User: An exposed cysteine sits in a loop of my target, the TNF receptor-associated factor 6-A-like protein from Hydra vulgaris. How does this nanobody fit around it?

The target sequence is: MESLDAEKFGGFDVHFLQELSDDHECPICKLALRKPILTKCGHRLCLSCSEEMRKRKNGVLVCPLDNTNLKPEQTFRDKAIERAVLQLKVKCNNFLKSCQWTGELKRIDV

The starting nanobody is: QVQLQESGGGLVQPGGSLRLSCAASGTYFGIFAQGWYRQAPGKERELVASISFYGTEKYAESVEGRFTISRDNVKNTLYLQMNSLKPEDTAMYYCRDYFLGSWGQGTQVTVSS

This is the structural model for those sequences.
């Protein structure tokens, strides 16, 4: 079950009612952006994905879409995109076709 | 740097099956997303299937229902099961690790009657 829990690594693994826009998908984990950052080169990543890349690449974040090297001051939390993603309509994972719930992503744990 | 190597390609008749494998030697394989791409002569490389960080699969419309992506995190291996193959599936197939930005060397799949 997907959660808004801050401990989750990577993006949201949920089923959206609408096609997920490329602007709302993290290119590293291929999931809907969770706590997105905006890079100076105009791309978005999940915060946890960017932190893991820096951890494993000796402090270096490289944009996976255009190979731009990104210093920490060249990335910014993108609260507007975060709100937009949380407002997208999702349905519960249909494990045995028994769940019919739909709603905004921000309400998935309510 | 993680080294990726594809295998399992070959010549097969229409309707046949192949299973592609992509082996990796790095400790980071399987932590993030991976995918399979293909490139036919004179065409751009296109996404065939991807598997997300948590295991969610996505497929190109042209292969949905016929191909299955999977991975084995114990063996650090990514797979593509290809069933009901058609001549238009003929291409060089590449695996990719999205975290590392790495491509494999490719494995040729040829579907010919």
């Amino acid at each position: 079950m997907e959660s808004l829990d801050a401990e989750k690594f990577g993006g949201f693994d949920v089923h959206f009612l609408q096609e997920l826009s490329d602007d709302h998908e993290c290119p590293i984990c291929k999931l809907a952006l969770r706590k997105p950052i905006l890079t100076k080169c105009g791309h978005r990543l999940c915060l946890s994905c960017s932190e893991e890349m820096r951890k494993r690449k000796n402090g270096v974040l490289v944009c996976p879409l255009d190979n731009t090297n990104l210093k920490p001051e060249q990335t910014f939390r993108d609260k507007a995109i975060e709100r937009a993603v949380l407002q997208l309509k999702v349905k519960c994972n249909n494990f045995l076709k028994s769940c019919q719930w739909t709603g905004e992503l921000k309400r998935i744990d309510v | 740097q993680v080294q990726l190597q594809e295998s399992g390609g070959g010549l097969v008749q229409p309707g046949g099956s192949l299973r592609l494998s992509c082996a990796a030697s790095g400790t980071y394989f399987g932590i993030f997303a991976q995918g399979w791409y293909r490139q036919a002569p004179g065409k751009e490389r296109e996404l065939v299937a991807s598997i997300s960080f948590y295991g969610t699969e996505k497929y190109a419309e042209s292969v949905e229902g016929r191909f299955t992506i999977s991975r084995d995190n114990v063996k650090n291996t990514l797979y593509l099961q290809m069933n009901s193959l058609k001549p238009e599936d003929t291409a060089m197939y590449y695996c990719r690790d999205y975290f590392l930005g790495s491509w494999g060397q490719g494995t040729q799949v040829t579907v010919s009657s």

Advisor: That cysteine, target C29, makes a backbone-to-backbone hydrogen bond with binder F53. CDR1 and CDR2 gather around the target's I28 to L31 loop, CDR2 also reaches F9 and D13, and CDR3 extends to the helix carrying E52, M53 and R56. Numbering is sequential along each chain, not an antibody scheme. All structures and binding effects here are computed predictions, with no experimental measurements behind them.

User: The first trial is L100W in CDR3, where the leucine only grazes target K57. What happens?

Advisor: Predicted affinity is much higher. The tryptophan lies against target R56 and K57, probably because its broad ring covers their long side chains better than leucine can. This design becomes the baseline for comparison.

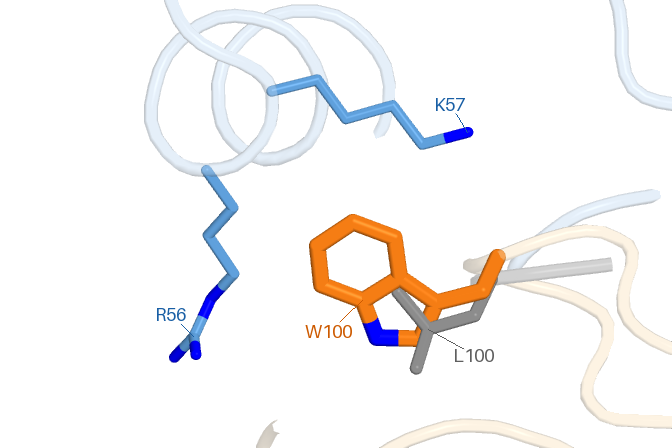
L100W beside target R56 and K57, with the old side chain gray, the new one orange and the target's residues blue. Here and below, any dashes link polar atoms that lie close in one sampled model; a bond that most other predictions lack is treated as absent in the text.

User: What about K58N/F99Y? Binder K58 forms a salt bridge with target E25, and F99 nestles among target I28, E52, M53 and R56.

Advisor: The pair is expected to hurt badly, and the baseline stays. The complex no longer settles into a reliable arrangement, so new contacts can't be described. Losing the charge pair or forcing a hydroxyl into a snug site could each be responsible.

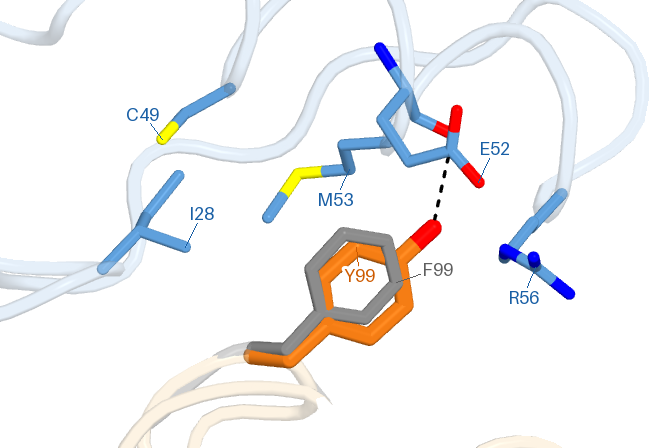
F99Y with target I28, C49, E52, M53 and R56.

User: Next is Y54R/T56R in CDR2. Y54 touches target K8, D13 and L31 and hydrogen bonds to the F9 backbone, while T56 hydrogen bonds to D13.

Advisor: This is predicted to be helpful. Binder R54 keeps the F9 backbone bond and the contacts with D13 and L31, while binder R56 forms a salt bridge with D13 and touches V14. Positive charge plausibly suits this acidic spot, though neither swap can take the credit alone. Both join the baseline.

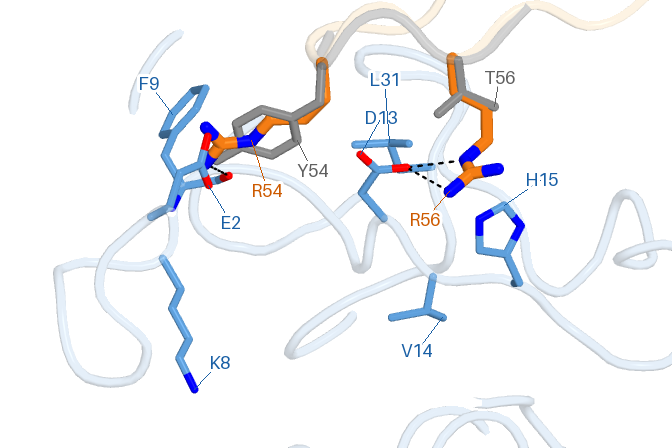
Y54R/T56R with target K8, F9, D13, V14, H15 and L31.

User: In CDR1, A33 sits against target C29 and K30. How does A33N fare?

Advisor: Predicted affinity is far lower, and no trustworthy binding arrangement emerges. The likely problem is that a larger, polar side chain doesn't fit so close to the loop. Alanine stays.

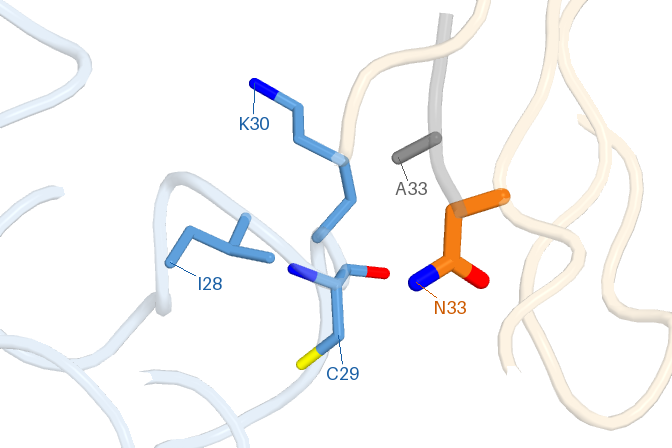
A33N with target I28, C29 and K30.

User: And F32Y? In the baseline model, that phenylalanine touches target F9 and E52.

Advisor: It is predicted to be harmless but brings no gain, so F32 remains. The tyrosine has no consistent contact with the target, which suggests the original ring contributes little.

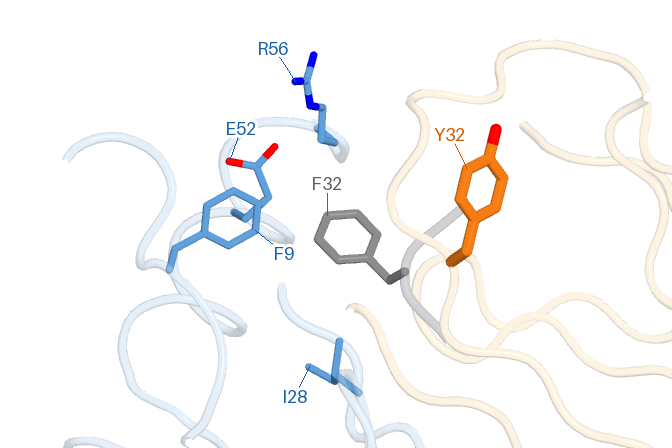
F32Y with target F9, I28, E52 and R56.

User: Binder F53 leans on target F9 and C29, besides making that backbone bond. What does F53I do?

Advisor: The swap is expected to help. Isoleucine keeps all of that and adds target L31, and binder R56 gains a hydrogen bond to target H15. A compact, branched side chain may fit this hydrophobic patch better, and it favors the extended backbone shape suited to such pairing. I53 enters the baseline.

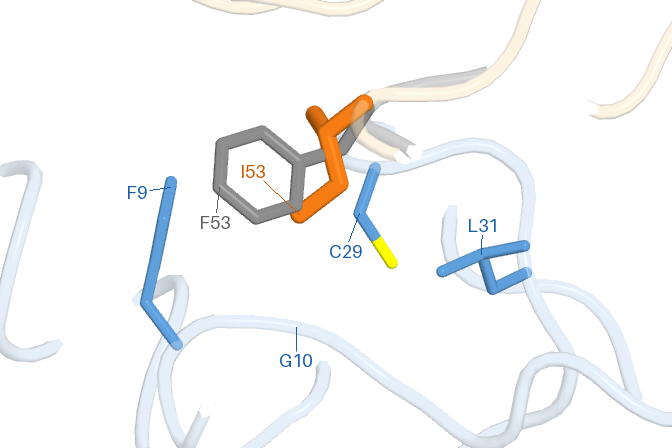
F53I with target F9, G10, C29 and L31.

User: How about S52D/R54K? Binder S52 touches target K30 and L31. R54 now hydrogen bonds to the backbone of target E7 and F9 and rests on D13 and L31.

Advisor: Predicted affinity is lower, so neither is kept. D52 has the same neighbors as the serine, with no salt bridge to K30. K54 touches target A6, D13 and L31 but loses the backbone bonds. Binder R56 also lets go of H15 and L31, bonding to the V14 backbone instead. The cost could come from lysine's lost bonds or from placing an acid beside L31.

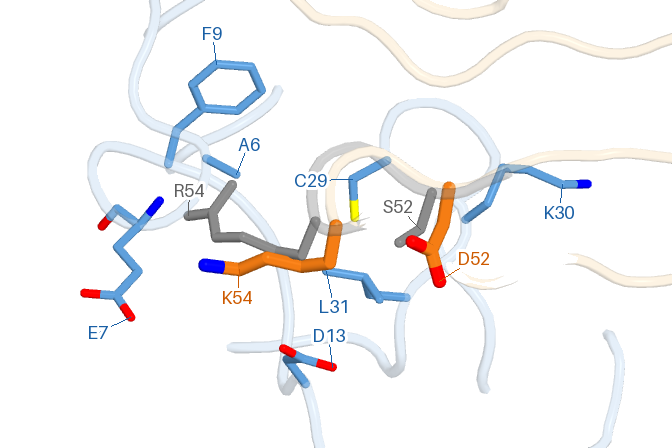
S52D/R54K with target A6, E7, F9, D13, K30 and L31.

User: What of F32D, with the ring currently against target F9 and R56?

Advisor: Predicted affinity is about the same, and the baseline stands. The aspartate forms a salt bridge with target R56, and binder F29 comes into contact with that arginine too. An exposed charge pair may be worth only as much as the ring contacts it replaces.

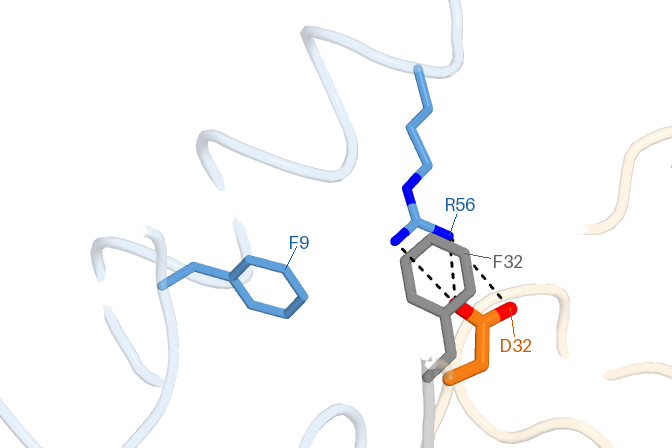
F32D with target F9 and R56.

User: Take F29E/A33Y. Binder F29 has no lasting target contact, and A33 lies against target C29 and K30.

Advisor: Together they are predicted to be very harmful and are dropped. E29 just brushes target R56. Y33 meets target F9, I28 and C29 but not K30, and binder R56 loses its bond to H15. Given the A33N result, crowding at position 33 is the likelier cause, though this trial doesn't isolate it.

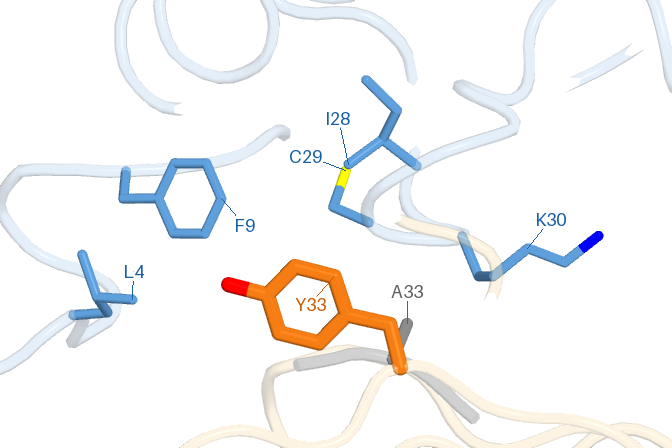
A33Y with target L4, F9, I28, C29 and K30.

User: And Y28T/Y98F? Binder Y28 skims target R56, while Y98 in CDR3 rests on target I28 and K30.

Advisor: The pair is predicted to be neutral and isn't adopted. T28 makes no regular contact, F98 keeps both of the tyrosine's partners, and binder K58 gains a hydrogen bond to the target L20 backbone. The ring at 98 seems to matter more than its hydroxyl.

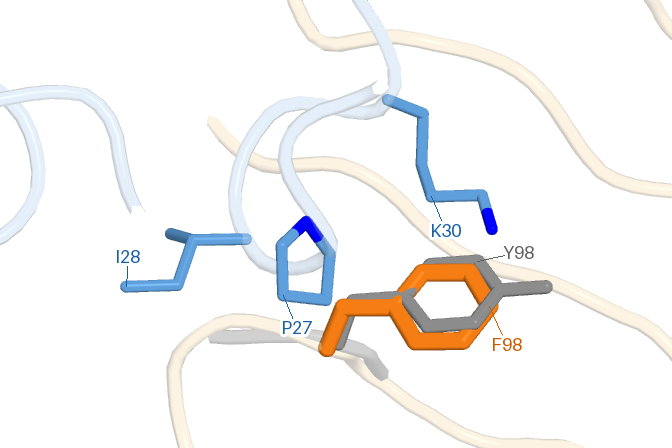
Y98F with target P27, I28 and K30.

User: Binder S50 only just reaches target K30. What comes of S50T?

Advisor: Predicted affinity is essentially unchanged, so serine stays. Threonine makes fuller contact with K30, but an extra methyl against a flexible lysine probably adds little.

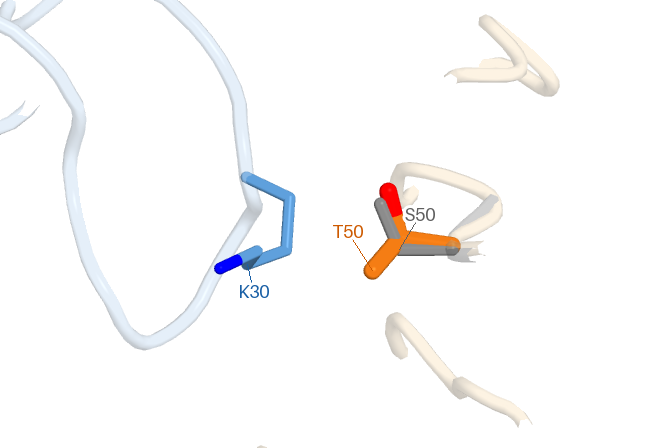
S50T with target K30.

User: Consider F29Y/R54S. Binder F29 has no stable partner, whereas R54 bonds to the target's E7 and F9 backbone and touches D13 and L31.

Advisor: This is predicted to be harmless, without improving on the baseline, which stays. S54 still touches D13 and L31 and trades the backbone bonds for a hydrogen bond to D13. The backbone of Y29 bonds to target R56, while binder F32 loses target F9. Serine's new bond may stand in for arginine's, or Y29 may be offsetting a loss.

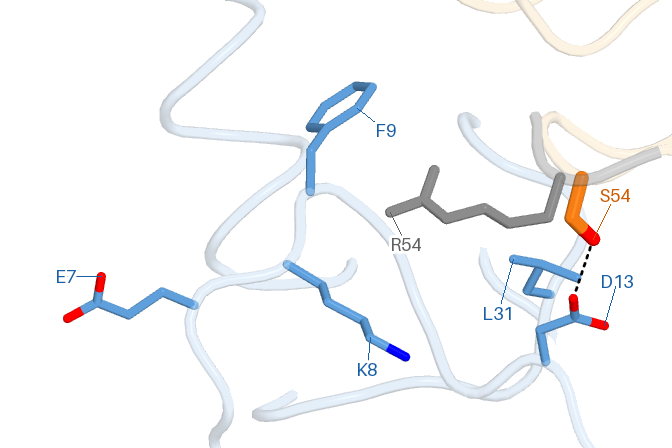
R54S with target E7, K8, F9, D13 and L31.

User: What if that same arginine, with its backbone bonds and its D13 and L31 contacts, is changed by R54P alone?

Advisor: That is expected to hurt, and R54 is retained. Proline touches D13 and L31 but cannot donate a hydrogen bond. Nearby contacts go too: binder F32 with F9, I53 with L31, and binder R56 with H15. Since tyrosine, arginine and serine all bond to this stretch of the target and lysine and proline don't, a hydrogen bond here may be what counts. Proline could also distort CDR2.

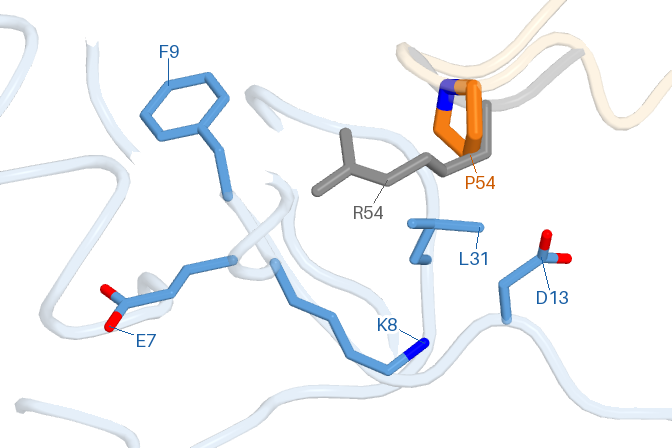
R54P with target E7, K8, F9, D13 and L31.

User: How does Y98H do, given the tyrosine's contacts with target I28 and K30?

Advisor: It is predicted to be harmful, so tyrosine stays. Histidine keeps K30 and hydrogen bonds to the target P27 backbone, but loses I28. Phenylalanine holds on to I28, so hydrophobic cover there appears more valuable than the new polar bond.

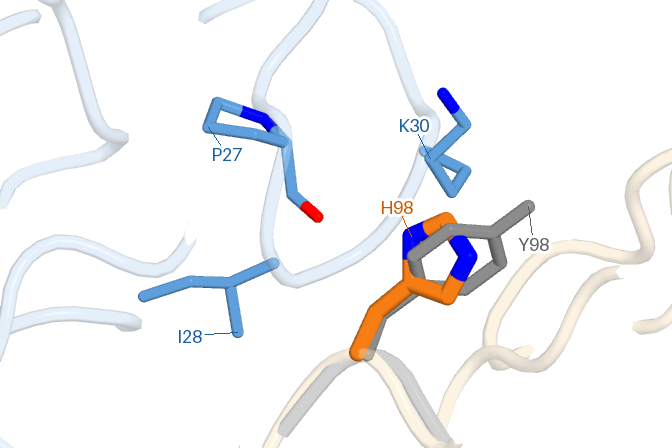
Y98H with target P27, I28 and K30.

User: And F99V, where the ring sits among target I28, E52, M53 and R56?

Advisor: Predicted affinity is lower, and the swap is set aside. Of those partners valine keeps only M53, adding a hydrogen bond from its backbone to target K57. Binder I31 picks up target F9 and R56, and F32 picks up E52. These gains apparently can't make up for leaving the space between loop and helix underfilled.

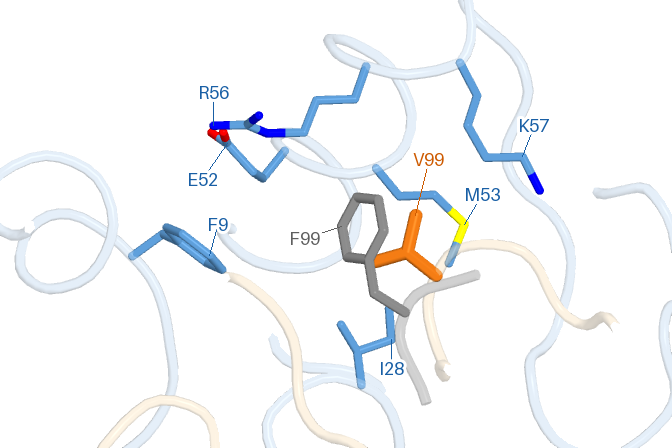
F99V with target F9, I28, E52, M53, R56 and K57.

User: In CDR3, R96 hydrogen bonds to the backbone of target P64. What does R96L do?

Advisor: The predicted effect is neutral, and the baseline is unchanged. Leucine has no persistent target contact, while binder R56 gains a bond to the V14 backbone. The P64 bond therefore looks dispensable.

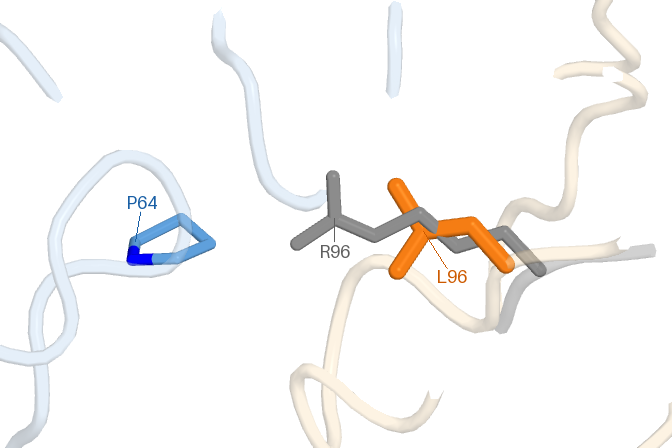
R96L with target P64.

User: What about F32N, replacing the ring that meets target F9 and R56?

Advisor: It too is predicted to be harmless, with no benefit to carry forward. Asparagine doesn't hold on to the target, and binder R56 trades its H15 bond for one to the V14 backbone. With tyrosine, aspartate and asparagine all tolerated, position 32 seems to bear little load.

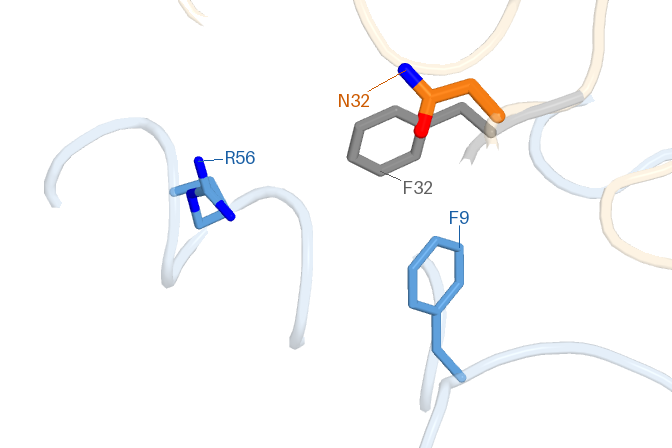
F32N with target F9 and R56.

User: And A33V/R56A? Binder A33 touches target C29 and K30. Binder R56 lies along D13, V14 and L31, with a salt bridge to D13 and a hydrogen bond to H15.

Advisor: This pair is expected to hurt severely and is discarded. V33 still touches C29 and K30, but A56 has only glancing contact with D13 and L31. Binder F32 also loses target R56, and Y98 loses I28. Removing the salt bridge and crowding position 33 are both plausible causes, and the trial can't separate them.

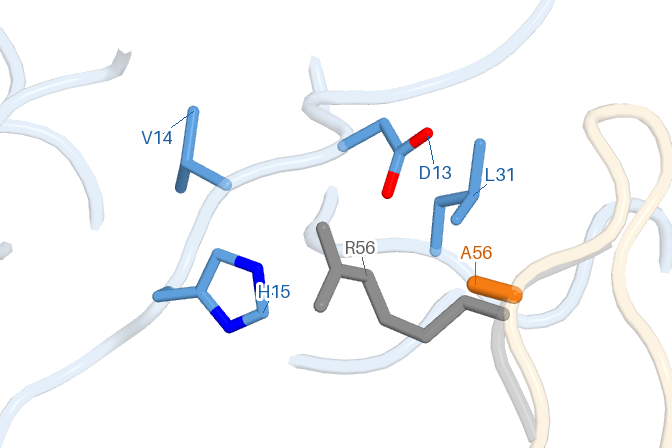
R56A with target D13, V14, H15 and L31.

User: So which design comes out best?

Advisor: The baseline carrying F53I/Y54R/T56R/L100W. Its predicted affinity is much higher than the starting nanobody's, and its interface is modelled with confidence.

Its sequence is: QVQLQESGGGLVQPGGSLRLSCAASGTYFGIFAQGWYRQAPGKERELVASISIRGREKYAESVEGRFTISRDNVKNTLYLQMNSLKPEDTAMYYCRDYFWGSWGQGTQVTVSS

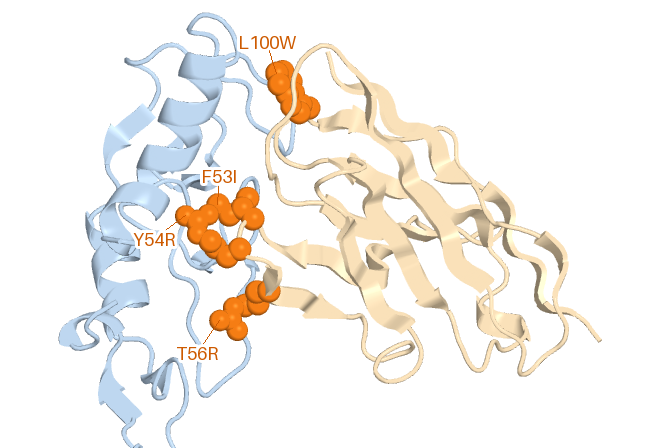
The whole final complex, with the target pale blue, the binder pale orange and the side chains that differ from the start as orange spheres.

User: What does this target want from a binder?

Advisor: The predictions favor a close fit around the target's I28 to L31 loop. That means a tiny side chain at binder position 33, and isoleucine at 53 to cover F9, C29 and L31 while its backbone pairs with C29. Near target D13, they favor a side chain at 54 that hydrogen bonds to the target and an arginine at 56 for the salt bridge, although that arginine is never tested alone. In CDR3 they favor aromatics: tyrosine or phenylalanine at 98 over I28, phenylalanine at 99 between loop and helix, and tryptophan at 100 against K57.

Binder positions 28, 29, 32, 50 and 96 appear tolerant of the swaps that leave predicted affinity unchanged. The predictions argue against enlarging 33, proline at 54, histidine at 98 and shrinking 99. S52D/R54K and K58N/F99Y are harmful as modelled pairs, so keeping S52 and the K58 salt bridge to target E25 is the cautious choice.